# Side-chain substitutions in a minibinder against the ribonuclease P protein

The starting design is a 77-residue minibinder that lays two helices and its N-terminal loop against the ribonuclease P protein component of a Gammaproteobacteria bacterium. All structures and outcomes described here come from a computational model, and although plausible, none has been tested by experiment.

Target sequence: MQQQAATSGFPRTSRLLQAKDYRAVFSNARHKASCRFFLVLAIPDESGAARLGLVVSRKNVPGAVQRNRLKRLIRENFRRRQTQLCGASLVVLARKGAHRHPNSALNGKLNKLLDDLLGKMRSTGAAECGTASRESP

Starting binder sequence: NHGFLSEKERMEILEDLGDHYISRIKRAKRKSKKERLKRLLFELLSGVYEGMLKRSKDKERVKRKFKKFMKRVKKRL

The predicted pose of the binder on its target:
């Protein structure tokens, strides 16, 4: 279980890079999860990849050290679940004041948000990059 | 199923995107990179705006809010 992020890291193919990718998430968000600290939007990604975009604004999180800390936490949580997130494009926004909370609390919230999204998008809970579900009872 | 974005959340996203990309545009050293980032920003803001229009019953108010927001963005660029 701990190994699933060891070889993949966070390459460019796991990032939302093009305007159309971000636009699709913001215009057509199919799934939302939120708490006081984060807003997560998701749509299906027909390419089969798991991709992540981050929005950590200066207005919400002053201080570059704190912004980098939040980005790292979000990326780590994404990486740990990347196999399960195959077929999804996500955007995570950090909300005002999120940086004032310890890593354990933030990780707990991120795990719950990602689990909620996964449950909504995949009934089987199993996913393979590049292949959609082939199990349908 | 109840997870659609509110107008308040969409305004929050517009402000966050604006702040984030204006900072990147101002720090970019190459003119071509500045222009790419500007196009990216306007595309993203348009996407959020389209979502606001689709879900709003008061489209005139949304248009006015967005026009005011875009004036601020353009002044900062």

Binder Ile13, Leu17 and Val48 gather around target Phe26, with Ile13 also reaching Leu39 and Leu93 on the target's strands. Binder Leu5 rests on target Leu41, and binder Leu44 on target Tyr22. Around these hydrophobic contacts, acidic binder residues form salt bridges with the target's Arg23, Lys32, Lys59 and Arg95.

Each candidate carries one binder substitution and is compared with the template, the best design up to that point.

## 1. Candidate S23Q

With S23Q, predicted affinity is essentially unchanged. Ser23, on the binder's first helix, only grazes target Arg58, whereas the longer glutamine lies against it and forms a hydrogen bond. Binder Leu44 also picks up target Arg23. A polar contact with a flexible loop arginine may do little more than replace water, and the serine stays.

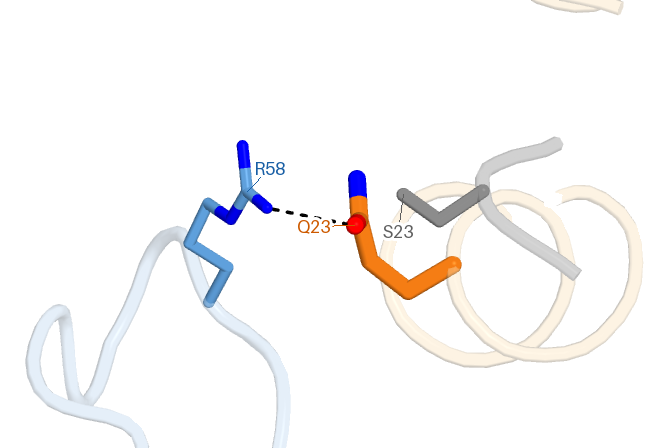
S23Q beside target Arg58, with the old side chain in gray, the new one in orange and target residues in blue. In every panel, a dashed line is a polar contact in that particular model; a bond that most other predictions lack is treated as absent in the text.

## 2. Candidate R10Q

R10Q makes predicted affinity rise. In the first helix, Arg10 donates a hydrogen bond to the backbone of target Phe26, while glutamine has no lasting partner. Elsewhere, binder Leu5 gains contact with target Lys32. The contacts hardly explain the gain, but removing a positive charge near such a basic target may be worth more than the lost bond. This candidate becomes the template.

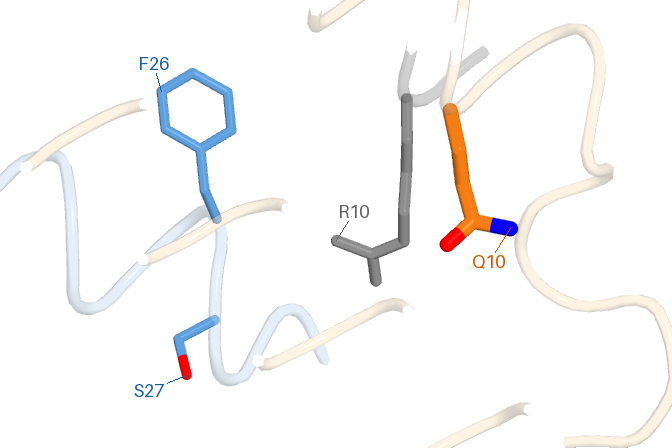
R10Q with target Phe26 and Ser27.

## 3. Candidate D16N

Predicted affinity holds steady with D16N. Asp16, midway along the first helix, hydrogen-bonds to target Asn60. Asparagine keeps that bond, adds another to target Ser57, and lies against Ser57 and Leu93. These additions may be offset by giving up a negative charge beside a basic loop. The template retains aspartate.

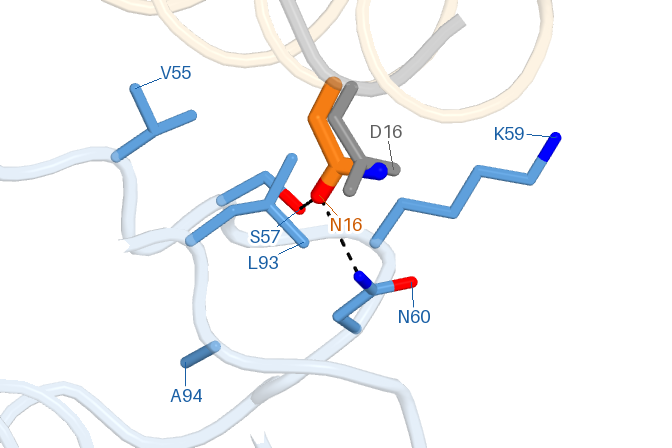
D16N among target Val55, Ser57, Lys59, Asn60, Leu93 and Ala94.

## 4. Candidate E50D

E50D leaves predicted affinity about where it was. From the second helix, Glu50 forms a salt bridge with target Arg23 and a hydrogen bond with target Ser27. Aspartate, one methylene shorter, loses both and merely brushes Ser27. The pairings apparently contribute little as long as the charge remains, and the substitution is not adopted.

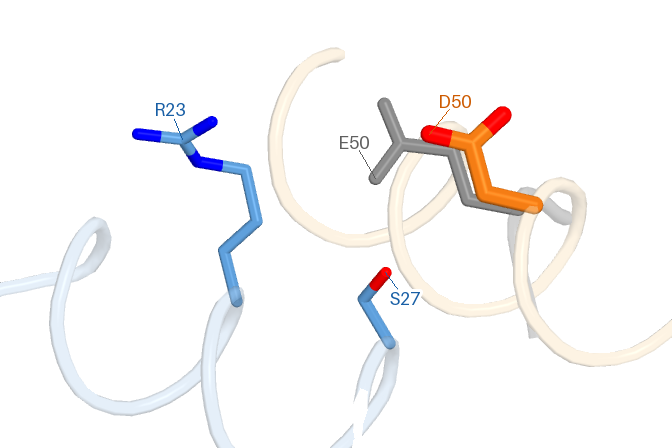
E50D near target Arg23 and Ser27.

## 5. Candidate H20M

Predicted affinity rises with H20M. His20, in the first helix, rests on target Ser57, and methionine extends this contact to Val55 on the adjoining strand. A flexible, nonpolar chain probably fits the valine better than a polar ring does. Binder Glu9 also gains a salt bridge with target Arg95, while binder Asp16 and Leu44 settle against target Ser57 and Ala19, respectively. The template now carries R10Q/H20M.

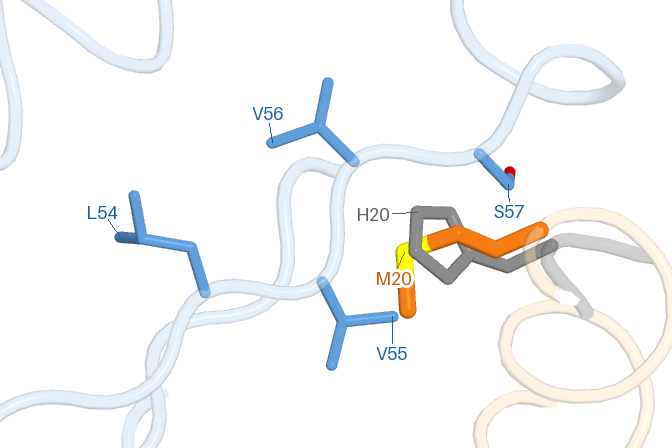
H20M beside target Leu54, Val55, Val56 and Ser57.

## 6. Candidate V48A

Under V48A, predicted affinity falls. Alanine at this second-helix position still touches target Phe26, but has less surface to offer than valine. Binder Gln10 and Leu14 come into contact with the ring as Leu17 loses it, and binder Leu44 leaves target Ala19. The Glu9 salt bridge to target Arg95 also goes. Valine seems to hold the packing around Phe26 in a favorable arrangement, and it is kept.

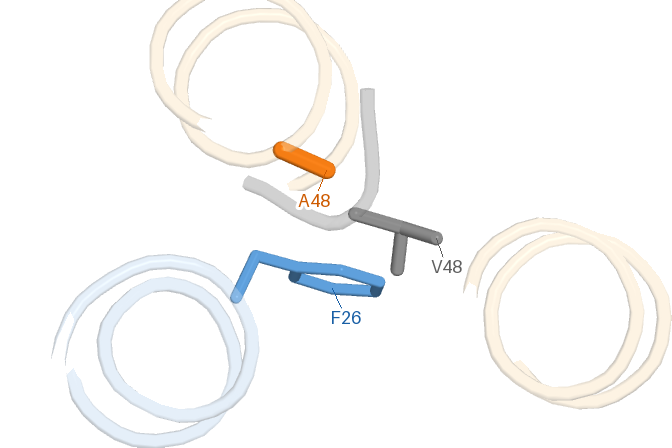
V48A against target Phe26.

## 7. Candidate K33R

K33R has no appreciable effect on predicted affinity. Neither lysine nor arginine at this position in the second helix makes sustained contact with the target. The exchange preserves the positive charge as well, so there is little for the interface to respond to. Lys33 remains.

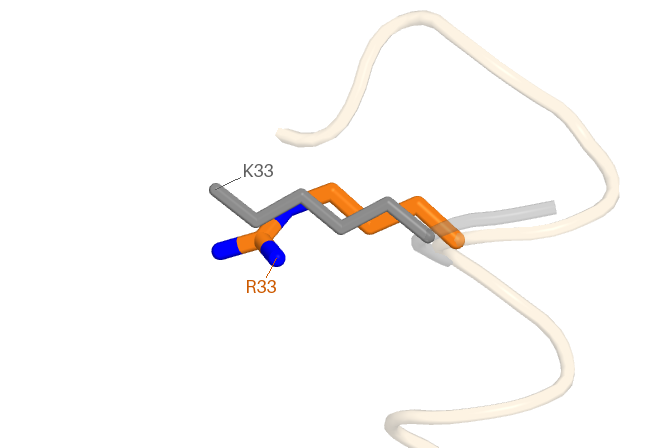
K33R, with no target residue close enough to be drawn.

## 8. Candidate M20G

With M20G, predicted affinity falls sharply. Glycine gives up the methionine's contacts with target Val55 and Ser57, and the binder shifts on the target. Binder Ile13 leaves target Leu39, Glu12 no longer lies along target Arg95, and new contacts, such as binder Leu5 with target Phe26, do not compensate. Met20 probably anchors this part of the first helix, which glycine may also destabilize. The template stands.

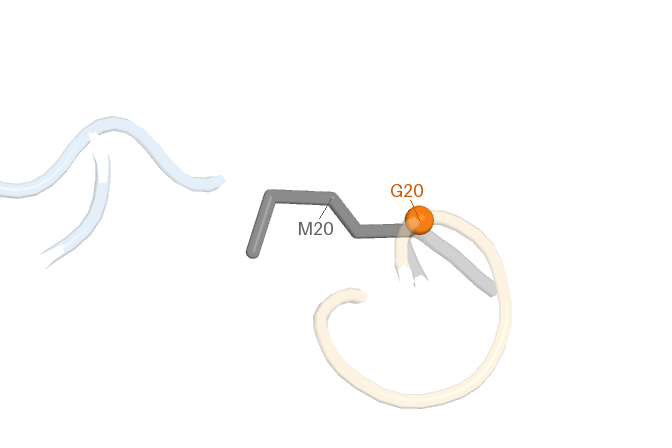
M20G, with the old binder laid onto the new pose and no target residue near enough to be drawn.

## 9. Candidate F4G

F4G brings a rise in predicted affinity. Phe4, in the N-terminal loop, lies across target Ala29, Arg30, His31 and Lys32. Glycine sheds this packing but keeps the backbone hydrogen bond to Lys32. Binder Glu9 trades its salt bridge with target Arg95 for contact with target Leu39, and binder Asp16 reaches target Leu93.

The ring may gain little from this largely polar stretch, and its removal may let the binder seat better, though the contacts do not settle the question. The template becomes F4G/R10Q/H20M.

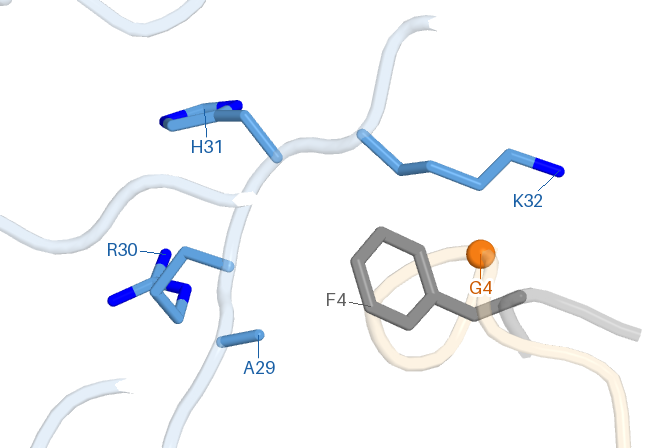
F4G alongside target Ala29, Arg30, His31 and Lys32.

## 10. Candidate G3N

Predicted affinity barely moves with G3N. Gly3, in the same loop, skims target Ala29 and Arg30, and asparagine makes equally faint contact with Arg30 and Lys32. Its amide finds no steady hydrogen-bonding partner, presumably because it lies at the fringe of the interface. Glycine is retained.

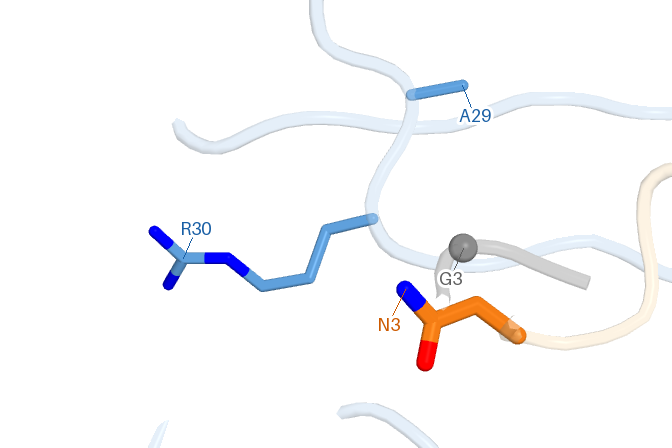
G3N near target Ala29 and Arg30.

## 11. Candidate V48A

On the current template, V48A again makes predicted affinity fall. As before, alanine stays against target Phe26, while binder Leu17 loses the ring and Gln10 gains it. This time binder Glu50 and Lys54 also lose their hydrogen bonds to target Ser27. The same response in both backgrounds suggests that the bulk of Val48 supports its neighbors' contacts, and valine stays.

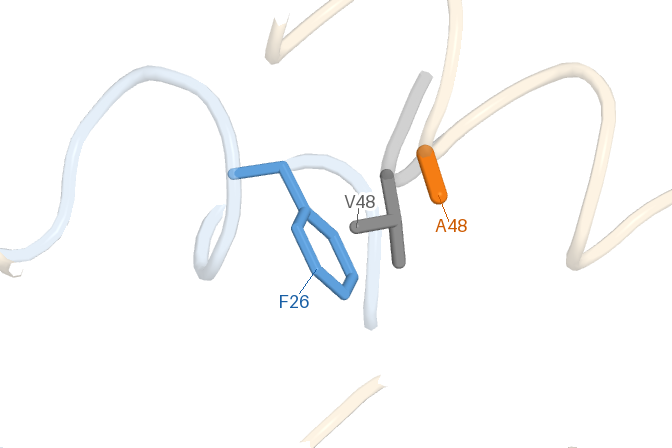
V48A and target Phe26, with the old binder laid onto the new pose.

## 12. Candidate M20Y

Predicted affinity falls when M20Y is introduced. Methionine in this template covers target Val55, Val56 and Ser57, but tyrosine only grazes Val56. Binder Asp16 loses both its salt bridge to target Lys59 and its contact with target Leu93, and binder Glu12 slips off target Arg95. Taken with histidine and glycine, this suggests that the site needs a side chain that is both substantial and pliable. Met20 is kept.

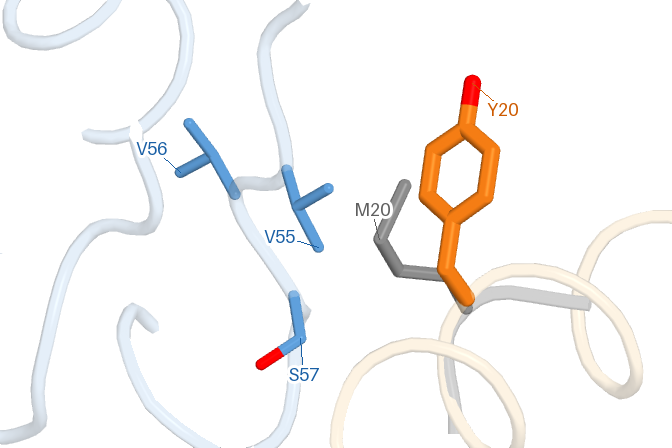
M20Y beside target Val55, Val56 and Ser57.

## 13. Candidate L17I

L17I produces no clear change in predicted affinity. Leu17, in the first helix, spans target Phe26 and Val55. Isoleucine, which branches nearer the backbone, keeps only Phe26, and binder Glu12 and Asp16 lose their packing against target Arg95 and Leu93. Covering Phe26 with an aliphatic group appears to be enough here. The template keeps leucine.

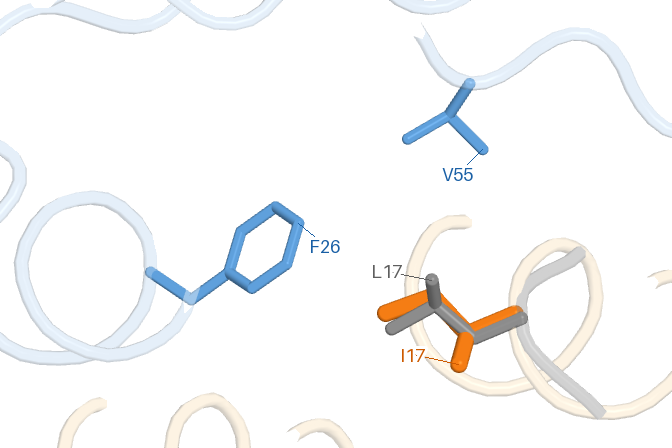
L17I with target Phe26 and Val55.

## 14. Candidate G3H

With G3H, predicted affinity stays level. Glycine lightly touches target Ala29 and Arg30, and histidine does no more than brush Arg30. Binder Arg55 gains a hydrogen bond to the backbone of target Ala29, without evident benefit. Like asparagine, histidine seems to find little to engage from this loop position, and it is not carried forward.

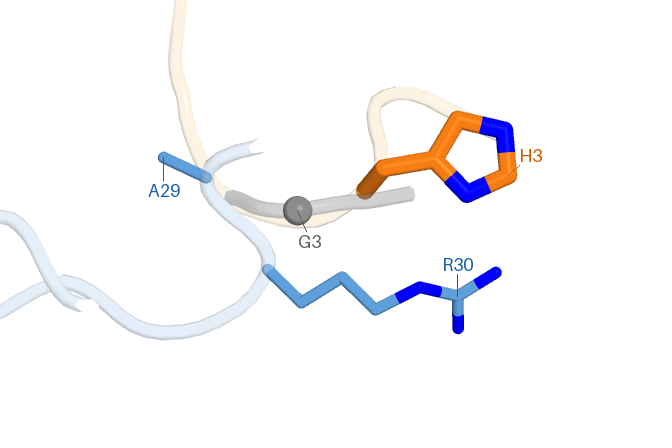
G3H near target Ala29 and Arg30.

## 15. Candidate K54R

Predicted affinity is much the same after K54R. Lys54, on the binder's second helix, hydrogen-bonds to target Ser27 and Asn28. Arginine keeps both partners and also reaches the backbone of Ser27. Either long basic side chain seems able to serve this polar helix end, where an extra bond probably competes with water. Lysine stays.

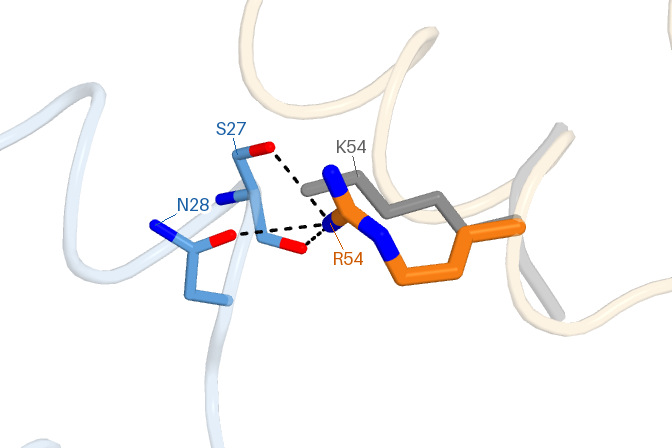
K54R beside target Ser27 and Asn28.

## 16. Candidate D16Q

D16Q neither raises nor lowers predicted affinity appreciably. Asp16 lies against target Ser57 and Leu93, forms a salt bridge with Lys59 and hydrogen-bonds to Asn60. Glutamine keeps the Asn60 bond, adds bonds to Ser57 and the backbone of Ala94, and touches Val55. Binder Glu15 takes over the salt bridge, while binder Leu17 and Met20 lose target Val55 and Val56, respectively. Gains and losses plausibly cancel, and aspartate remains.

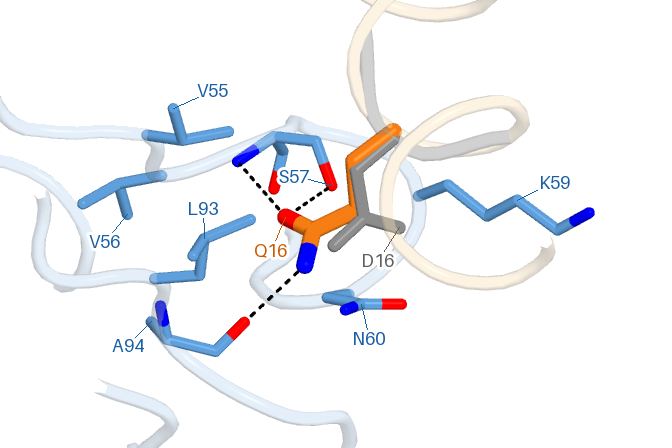
D16Q among target Val55, Val56, Ser57, Lys59, Asn60, Leu93 and Ala94.

## The resulting design and what the target favors

The best design is F4G/R10Q/H20M. Its predicted affinity lies far above that of the starting design, and its interface is modelled with confidence.

Final binder sequence: NHGGLSEKEQMEILEDLGDMYISRIKRAKRKSKKERLKRLLFELLSGVYEGMLKRSKDKERVKRKFKKFMKRVKKRL

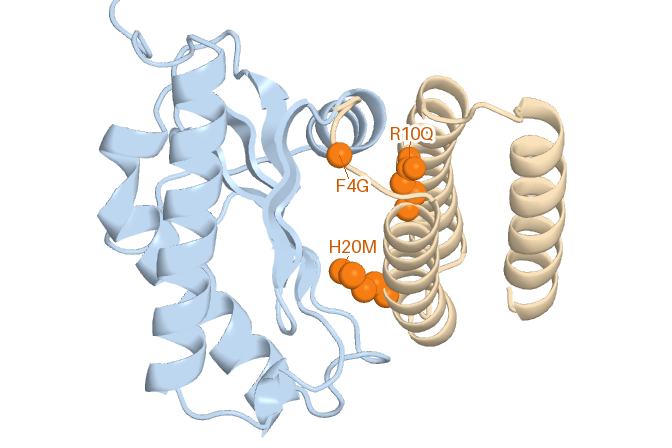
The whole final complex, with the target in pale blue, the binder in pale orange and the side chains that differ from the start as orange spheres.

The predictions favor an aliphatic center. Binder Ile13, Leu17 and Val48 enclose target Phe26, flanked by Leu5 on target Leu39 and Leu41, and by Leu44 on target Ala19 and Tyr22. Position 17 accepts isoleucine, but position 48 prefers valine to alanine. At position 20, flexible methionine suits target Val55, Val56 and Ser57 better than either ring tried, and far better than glycine.

The rim is polar and more forgiving. Binder Glu9, Glu12, Asp16 and Glu50 pair with target Lys32, Arg95, Lys59 and Arg23, respectively, although position 16 also accepts an amide and position 50 a shorter acid. Lysine or arginine serves at position 54. Position 4 does better with glycine, bonding to target Lys32 through its backbone, than with phenylalanine, and position 10 does better with neutral glutamine than with arginine.

The predictions therefore argue against shrinking the side chains at positions 20 and 48, placing histidine or tyrosine at position 20, or expecting extra hydrogen bonds at the rim to improve a design on their own.